Engineer: This site on a bacterial DUF5615 domain-containing protein mixes greasy side chains with charged and polar ones, across a helix and a nearby strand. A binder has to cover the former while compensating the latter for the water they lose. Ours is a nanobody, numbered sequentially along its chain.

The target sequence is: MKFLVDAQLPRNVALILQSAGYDTIHTKDLPNRNATTDEEINTISIQESRIVISKDSDFFDSFIISQQPYKLLQVTTGNIKNTELEAIFIKNLPQLIELFQQYSVIEMSRDTIIVHQ

The starting nanobody is: DVQLVESGGGLVQAGGSLRLSCAASGFTFSNDFMYWGRQAPGKGREWVSGISRSGSVAAYASSVKGRFTISRDNAKNTLYLQMNNLKPEDTALYYCARVPLRDNTISLDFEDHWGQGTQVTVSS

A model of the two together, with the target as the first chain:
Amino acid sequence: MKFLVDAQLPRNVALILQSAGYDTIHTKDLPNRNATTDEEINTISIQESRIVISKDSDFFDSFIISQQPYKLLQVTTGNIKNTELEAIFIKNLPQLIELFQQYSVIEMSRDTIIVHQ
Amino acid sequence: DVQLVESGGGLVQAGGSLRLSCAASGFTFSNDFMYWGRQAPGKGREWVSGISRSGSVAAYASSVKGRFTISRDNAKNTLYLQMNNLKPEDTALYYCARVPLRDNTISLDFEDHWGQGTQVTVSS
Repeated sequence: MKFLVDAQLPRNVALILQSAGYDTIHTKDLPNRNATTDEEINTISIQESRIVISKDSDFFDSFIISQQPYKLLQVTTGNIKNTELEAIFIKNLPQLIELFQQYSVIEMSRDTIIVHQ
Repeated sequence: DVQLVESGGGLVQAGGSLRLSCAASGFTFSNDFMYWGRQAPGKGREWVSGISRSGSVAAYASSVKGRFTISRDNAKNTLYLQMNNLKPEDTALYYCARVPLRDNTISLDFEDHWGQGTQVTVSS
């Protein structure tokens, strides 16, 4: 199971997934770094079977319209401290990993996990 | 009716070990994600560890990572917490909780049910 973490999320989110044993890249690891386009992210996601993790609702719309990215974790926690966001990821990792074996689009807020598809 | 019964707590010296058990009944145990939480006197409830339905994925609070191990036996409807290298700050009432997926939603701030807990007291 592989991930691609969007530039709007802290690099430590990618490090959490890496230390849990999942092949994870952050957009800063890509040639265009923070200028990486949504189309470029979707292309990498499909080609490498990477679950995109993003706060950007455009990926949710893209999935509905064109089935890109490969899979999506939509983060809707709002503006919270990076340490608080990282704790939410750690706490919910068992649920997220197991649900992505069956589902393609999952939303995570501070209070809920919602399975869309 | 849903029941969660914790056991295995006690008084232990710092550096010691305990193994907690949570016996589950009244629901399909293998369908639920499970947590361990704890509550120290005069403090709010703290998430300690969580485990996937299959038991293949676990996560830990930073304060216990590397010392505690969560596991489950779905055939015995039992959740476990192995606690090693215990510290006085681990002193708390420990409880298990179920985290069901209902209507495509998991509520992260409300465990649907938790047990009465088992007391762990770590002396210095």

Analyst: All structures and binding effects here are computed, not measured. At the start, the binder's CDR1, CDR2 and framework meet the target helix from Ile90 to Leu99, while CDR3 makes backbone hydrogen bonds along target Asp111 to Val115.

Engineer: Binder Ser52, in CDR2, rests against target Pro94 and Glu98. Is S52G a gain-of-affinity mutation?

Analyst: No, it reduces predicted affinity. Glycine only grazes those residues, so removing the side chain probably costs useful packing. The start remains the running best.

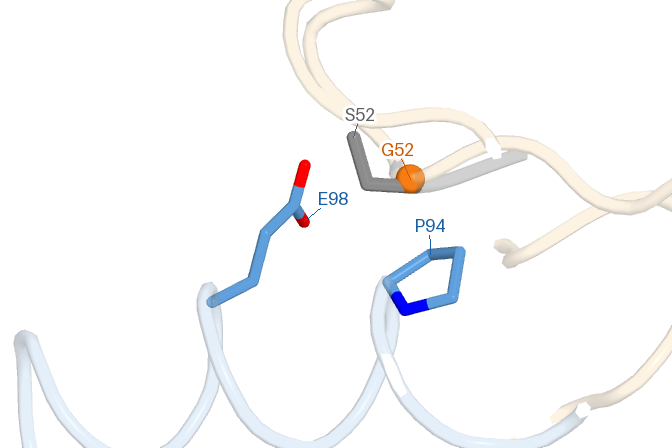
S52G beside target Pro94 and Glu98, with the old side chain gray, the new one orange and target residues blue. These views use one predicted model apiece and draw its polar contacts as dashes; the description keeps to bonds found in a majority of the models.

Engineer: Next to that serine, binder Ile51 just brushes target Pro94. What happens to binding with I51N and S52I together?

Analyst: It likely drops sharply. The mutant has no reliable modelled placement, so contacts cannot explain it. Crowding at position 52 or loss of support from Ile51 could be responsible.

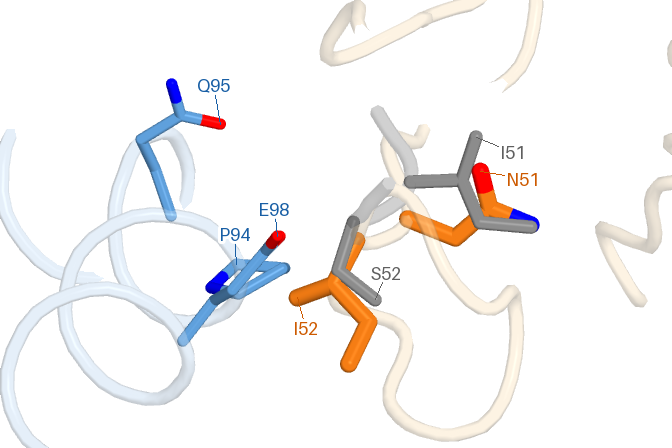
I51N and S52I with target Pro94, Gln95 and Glu98.

Engineer: Binder Val57, also in CDR2, lies on target Pro94 and Ile97. How does binding shift, if at all, with V57Y?

Analyst: The prediction shifts downward. Tyrosine keeps both contacts, reaches target Glu98 and hydrogen-bonds to target Gln101, while binder Ser52 gains a hydrogen bond to Glu98. These additions leave the decline unexplained.

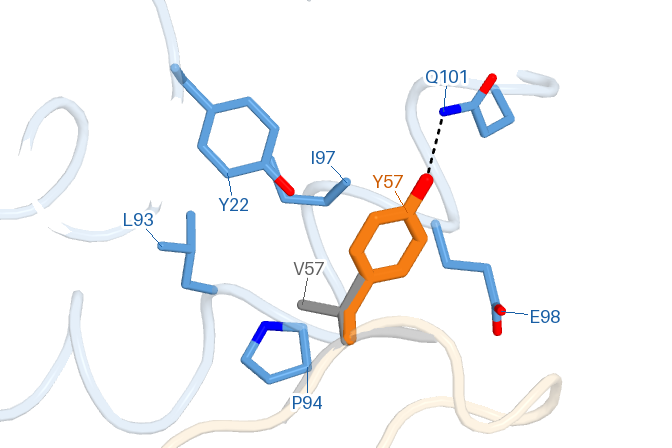
V57Y with target residues including Pro94, Ile97, Glu98 and Gln101.

Engineer: In CDR1, Phe33 covers target Gln95, Glu98 and Leu99. In CDR3, Asn104 leans on target Val115 and pairs with its backbone. Is binding lost with F33A plus N104G?

Analyst: Yes, predicted binding declines steeply, leaving no trustworthy structure to inspect. Alanine removes an aromatic surface and glycine may loosen the loop, but their effects cannot be separated.

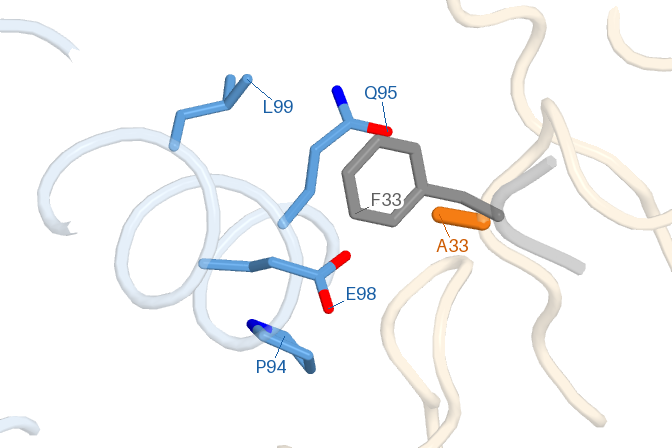
F33A with target Pro94, Gln95, Glu98 and Leu99.

Engineer: In CDR3, Leu101 hardly reaches target Leu99 and Val115, and Ser107 skims target Asp111. What is the predicted consequence of L101F with S107D?

Analyst: Improvement. Binder Phe101 settles against target Leu99, Tyr103 and Val115, and binder Ile106 gains packing on target Ile113. Binder Asp107 still only skims Asp111. The larger ring plausibly covers a hydrophobic patch better, though neither mutation is tested alone. Both enter the running best.

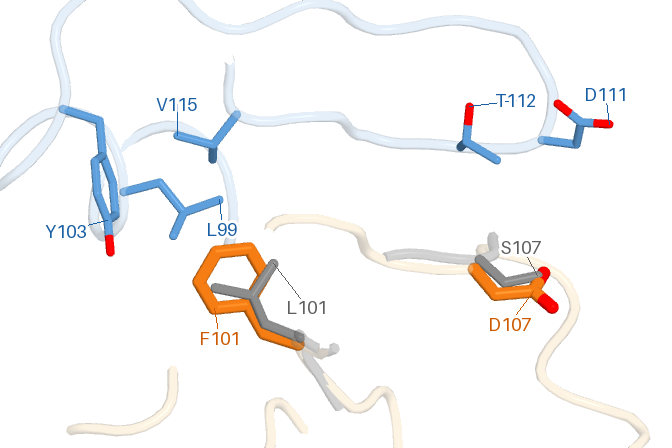
L101F and S107D with target Leu99, Tyr103, Asp111, Thr112 and Val115.

Engineer: Binder Ser52 still sits against target Pro94 and Glu98. Does S52G gain affinity in this background?

Analyst: No, computed affinity falls greatly. Glycine again makes scant contact, and binder Phe33 loses its packing on target Leu99, suggesting that the disturbance spreads beyond CDR2.

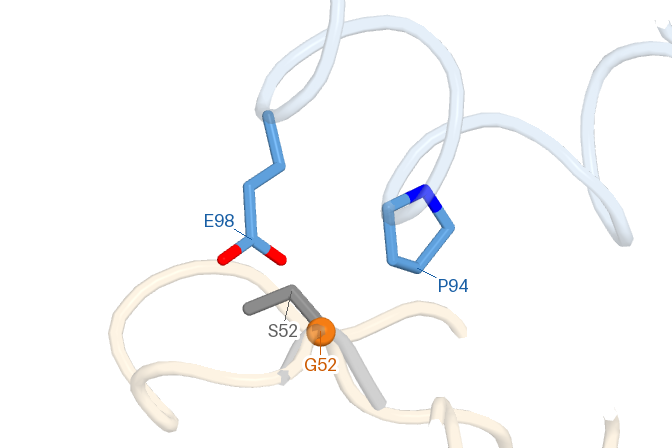
S52G with target Pro94 and Glu98.

Engineer: Its CDR2 neighbor Arg53 engages target Glu98 through packing, a salt bridge and a backbone hydrogen bond. What happens to binding when S52G comes with R53W?

Analyst: It likely goes up, and both mutations join the running best. Binder Trp53 gives up the salt bridge but hydrogen-bonds to target Glu98 and lies across Glu98 and Leu99. The glycine remains barely engaged. Since S52G alone hurts, tryptophan accounts for the rescue, perhaps by covering more nonpolar surface. Whether it needs the glycine is untested.

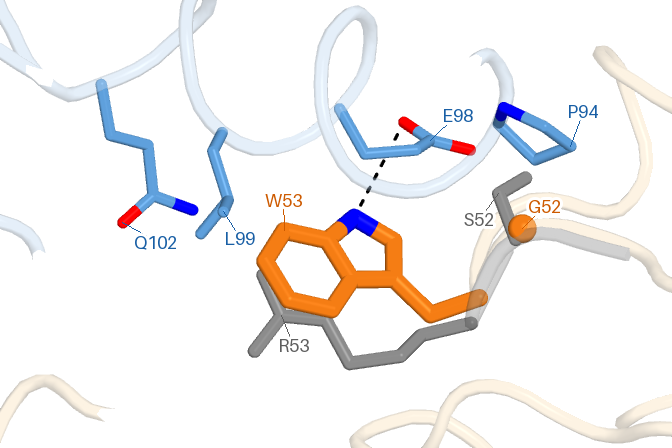
S52G and R53W with target Pro94, Glu98, Leu99 and Gln102.

Engineer: Binder Phe33 now contacts target Gln95 and Glu98. Can you tell me how binding shifts, if at all, with F33S?

Analyst: It shifts upward in the prediction, so F33S is carried forward. Serine keeps the Gln95 contact, binder Val99 now also meets target Gln95, and binder Trp53 gains a backbone hydrogen bond to target Glu98. A small polar residue may let its neighbors settle onto the helix.

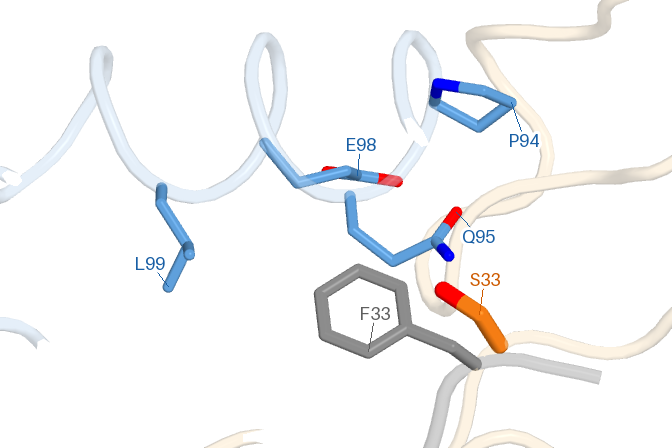
F33S with target Pro94, Gln95, Glu98 and Leu99.

Engineer: Binder Gly52 grazes target Pro94 and Glu98, while Val99, in CDR3, rests on target Gln95. Is binding lost with G52W plus V99N?

Analyst: Yes, a large decline is predicted, with no dependable bound arrangement to explain it. Tryptophan may be too bulky there, and asparagine may forfeit valine's packing.

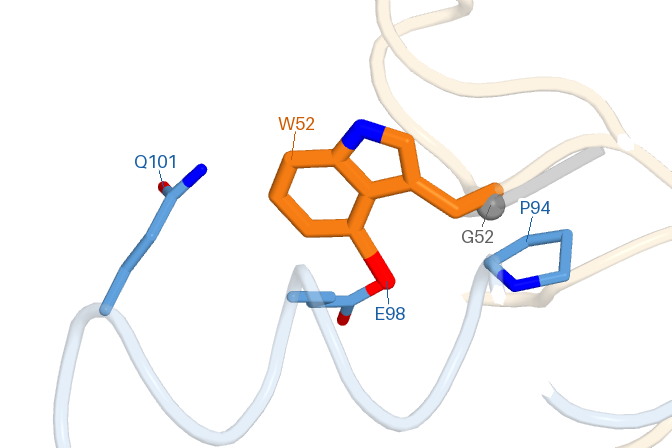
G52W with target Pro94, Glu98 and Gln101.

Engineer: Binder Asn104 still has both packing and a backbone hydrogen bond with target Val115. Describe the predicted effect of N104D.

Analyst: None, or close to it. Aspartate loses the packing but keeps the hydrogen bond, suggesting that the backbone matters more here. The running best retains asparagine.

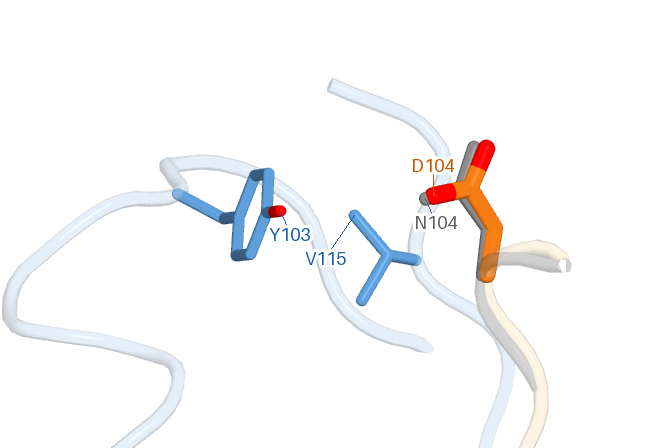
N104D with target Tyr103 and Val115.

Engineer: Binder Ser33 and Val99 both touch target Gln95. Is S33L with V99N a gain-of-affinity pair?

Analyst: No, it greatly reduces predicted affinity. Leucine still meets Gln95, but asparagine finds no stable target contact, and binder Phe101 loses target Tyr103. The pair may unsettle how CDR3 sits.

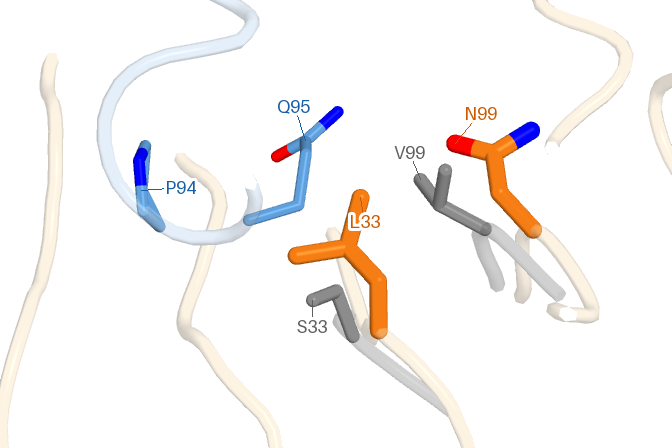
S33L and V99N with target Pro94 and Gln95.

Engineer: What happens to binding with S33L alone, replacing just that serine against target Gln95?

Analyst: It likely goes down, though less steeply. Leucine keeps the contact and binder Tyr35 gains target Lys91, but binder Val99 loses target Gln95 and binder Phe101 loses target Tyr103. Extra bulk may displace those neighbors. The milder decline implies that V99N does its own damage alongside leucine.

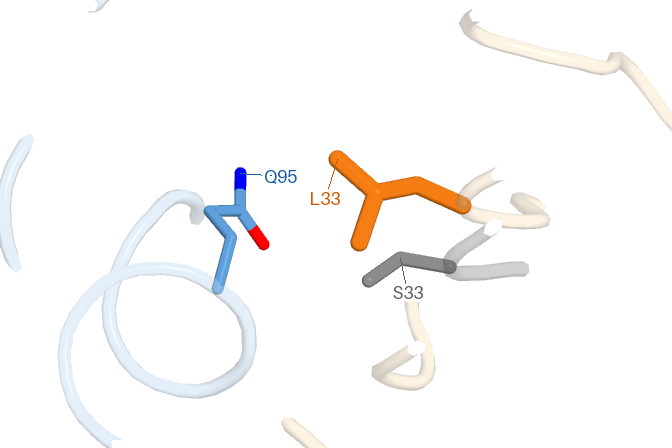
S33L with target Gln95.

Engineer: Binder Ala58, in CDR2, has only glancing contact with target Pro94. How does binding shift, if at all, with A58E?

Analyst: It isn't expected to shift appreciably. Glutamate stays just as peripheral, which probably explains why its charge is tolerated. Alanine stays in the running best.

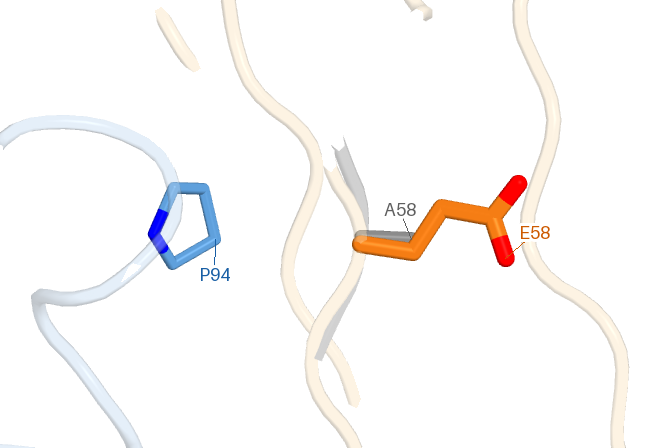
A58E with target Pro94.

Engineer: In CDR2, Ser56 brushes target Glu98. In CDR3, Leu108 nestles among target Asn92, Asp111, Thr112 and Ile113, pairing with the Asp111 backbone. Is binding lost with S56Q plus L108Q?

Analyst: Yes, modelled binding declines. Binder Gln56 remains marginal. Binder Gln108 keeps the Asn92 and Asp111 contacts and adds a hydrogen bond to Asn92, but loses Thr112 and Ile113. Elsewhere, binder Trp53 adds a hydrogen bond to target Glu98, binder Asp109 meets target Asp111, and binder Val99 leaves target Gln95. Lost nonpolar packing may outweigh the polar gains, although neither mutation is isolated.

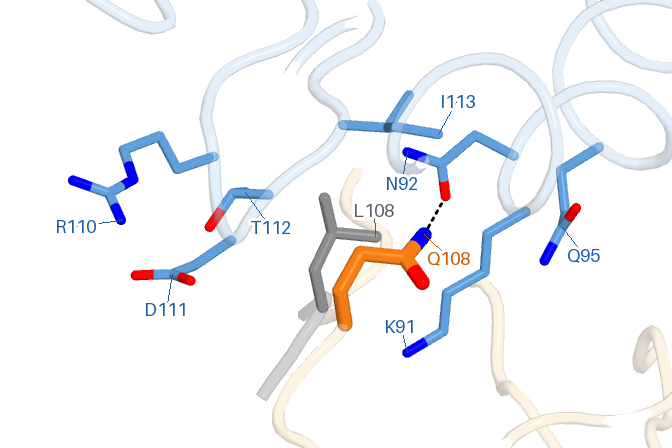
L108Q with target residues including Asn92, Asp111, Thr112 and Ile113.

Engineer: In CDR3, Ile106 presses on target Gln95 and Ile113 and pairs with the Ile113 backbone, while binder Asp109 sits near the like charge of target Asp111. What is predicted for I106S with D109N?

Analyst: Decline, and a large one. Neither new residue holds a steady target contact, and the binder shifts position. Its Pro100 gains a backbone hydrogen bond to target Gln95, and its Phe101 trades target Tyr103 for Gln95 and Ile113. Binder Asn104 loses packing on target Val115, and binder Leu108 loses its backbone bond to Asp111. Removing a hydrophobic anchor may outweigh any relief of repulsion, but either mutation could contribute.

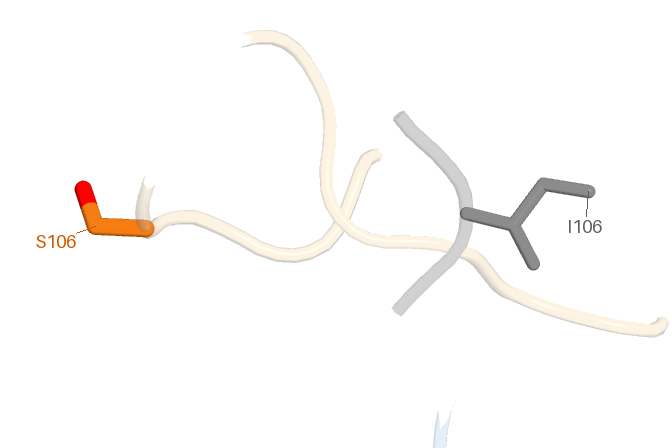
I106S, with the old binder laid onto the new pose and no target residue close enough to draw.

Engineer: In CDR2, Ser54 holds target Glu98 through backbone and side-chain hydrogen bonds, while binder Ser56 scarcely reaches it. Does S54K with S56N gain affinity?

Analyst: No, it reduces computed affinity. Lysine keeps the backbone bond, lies against Glu98 and hydrogen-bonds to target Gln101, but forms no salt bridge. Asparagine remains marginal. Losing serine's hydroxyl bond to Glu98 is a plausible cause, though the pair leaves that open.

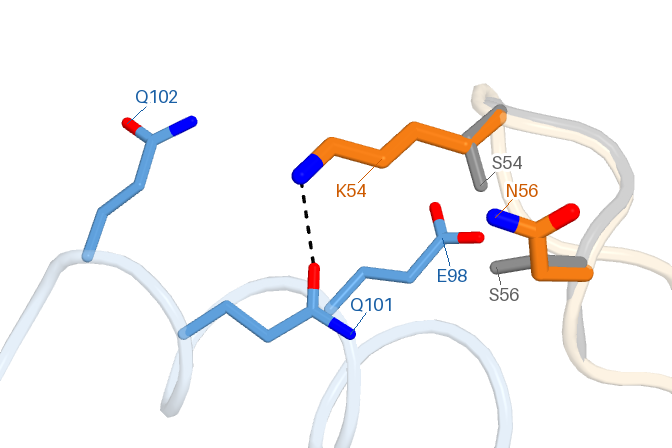
S54K and S56N with target Glu98, Gln101 and Gln102.

Engineer: Binder Gly52 skims target Pro94 and Glu98, and binder Phe101 covers target Leu99, Tyr103 and Val115. What happens to binding when G52S and F101L restore the original residues?

Analyst: It likely goes down. Serine regains packing on Pro94 and Glu98, and both it and binder Ser56 hydrogen-bond to Glu98, while binder Trp53 loses its backbone bond there. Leucine merely grazes target Leu99. This fits a useful role for the aromatic ring, without excluding a cost at position 52.

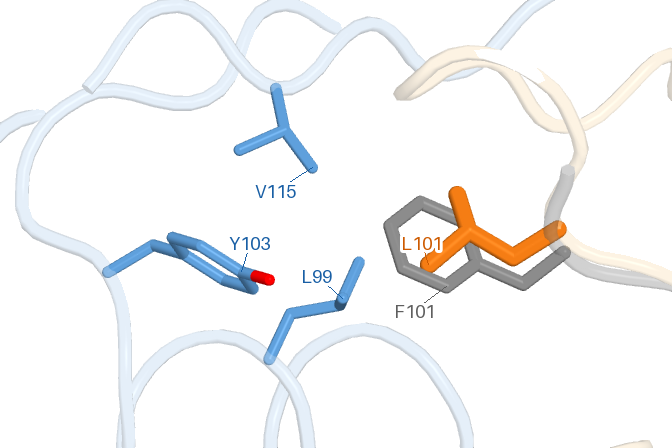
F101L with target Leu99, Tyr103 and Val115.

Engineer: Which design is best overall?

Analyst: The mutant carrying F33S, S52G, R53W, L101F and S107D. It is predicted to bind far better than the start, with a confidently modelled interface.

Its sequence is: DVQLVESGGGLVQAGGSLRLSCAASGFTFSNDSMYWGRQAPGKGREWVSGIGWSGSVAAYASSVKGRFTISRDNAKNTLYLQMNNLKPEDTALYYCARVPFRDNTIDLDFEDHWGQGTQVTVSS

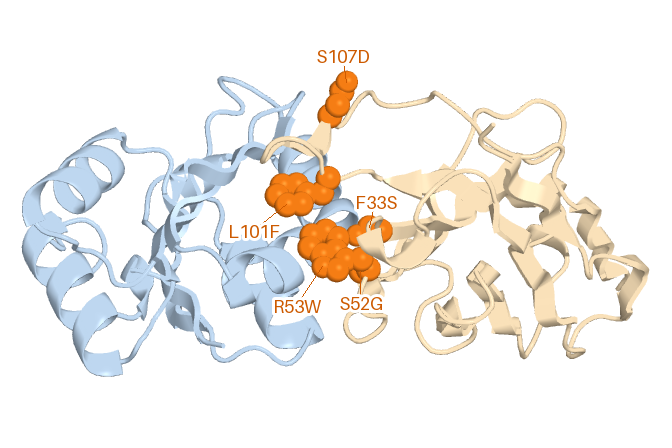
The final complex, with the target pale blue, the binder pale orange and side chains that differ from the start as orange spheres.

Engineer: What does this target want from a binder?

Analyst: Along the target strand, the predictions favor backbone pairing from binder positions 104, 106 and 108, with hydrophobic side chains at 106 and 108. The preferred designs also place an aromatic ring at binder 101 over target Leu99, Tyr103 and Val115, though these side-chain preferences come from paired mutations.

On the helix, they favor binder Trp53, alongside Gly52, over target Glu98 and Leu99, with binder Ser54 offering Glu98 a hydroxyl. Target Gln95 suits a small polar residue at binder 33 and valine at binder 99. Binder Trp47, Val57 and Ala59 supply nonpolar cover around target Ile90, Pro94 and Ile97.

Acidic residues are tolerated at binder 58 and 104 without predicted gain. The predictions argue against bulk at binder 33, 52 and 57, glycine at 52 without Trp53, and polar replacements for the hydrophobic CDR3 contacts, even when they add a hydrogen bond.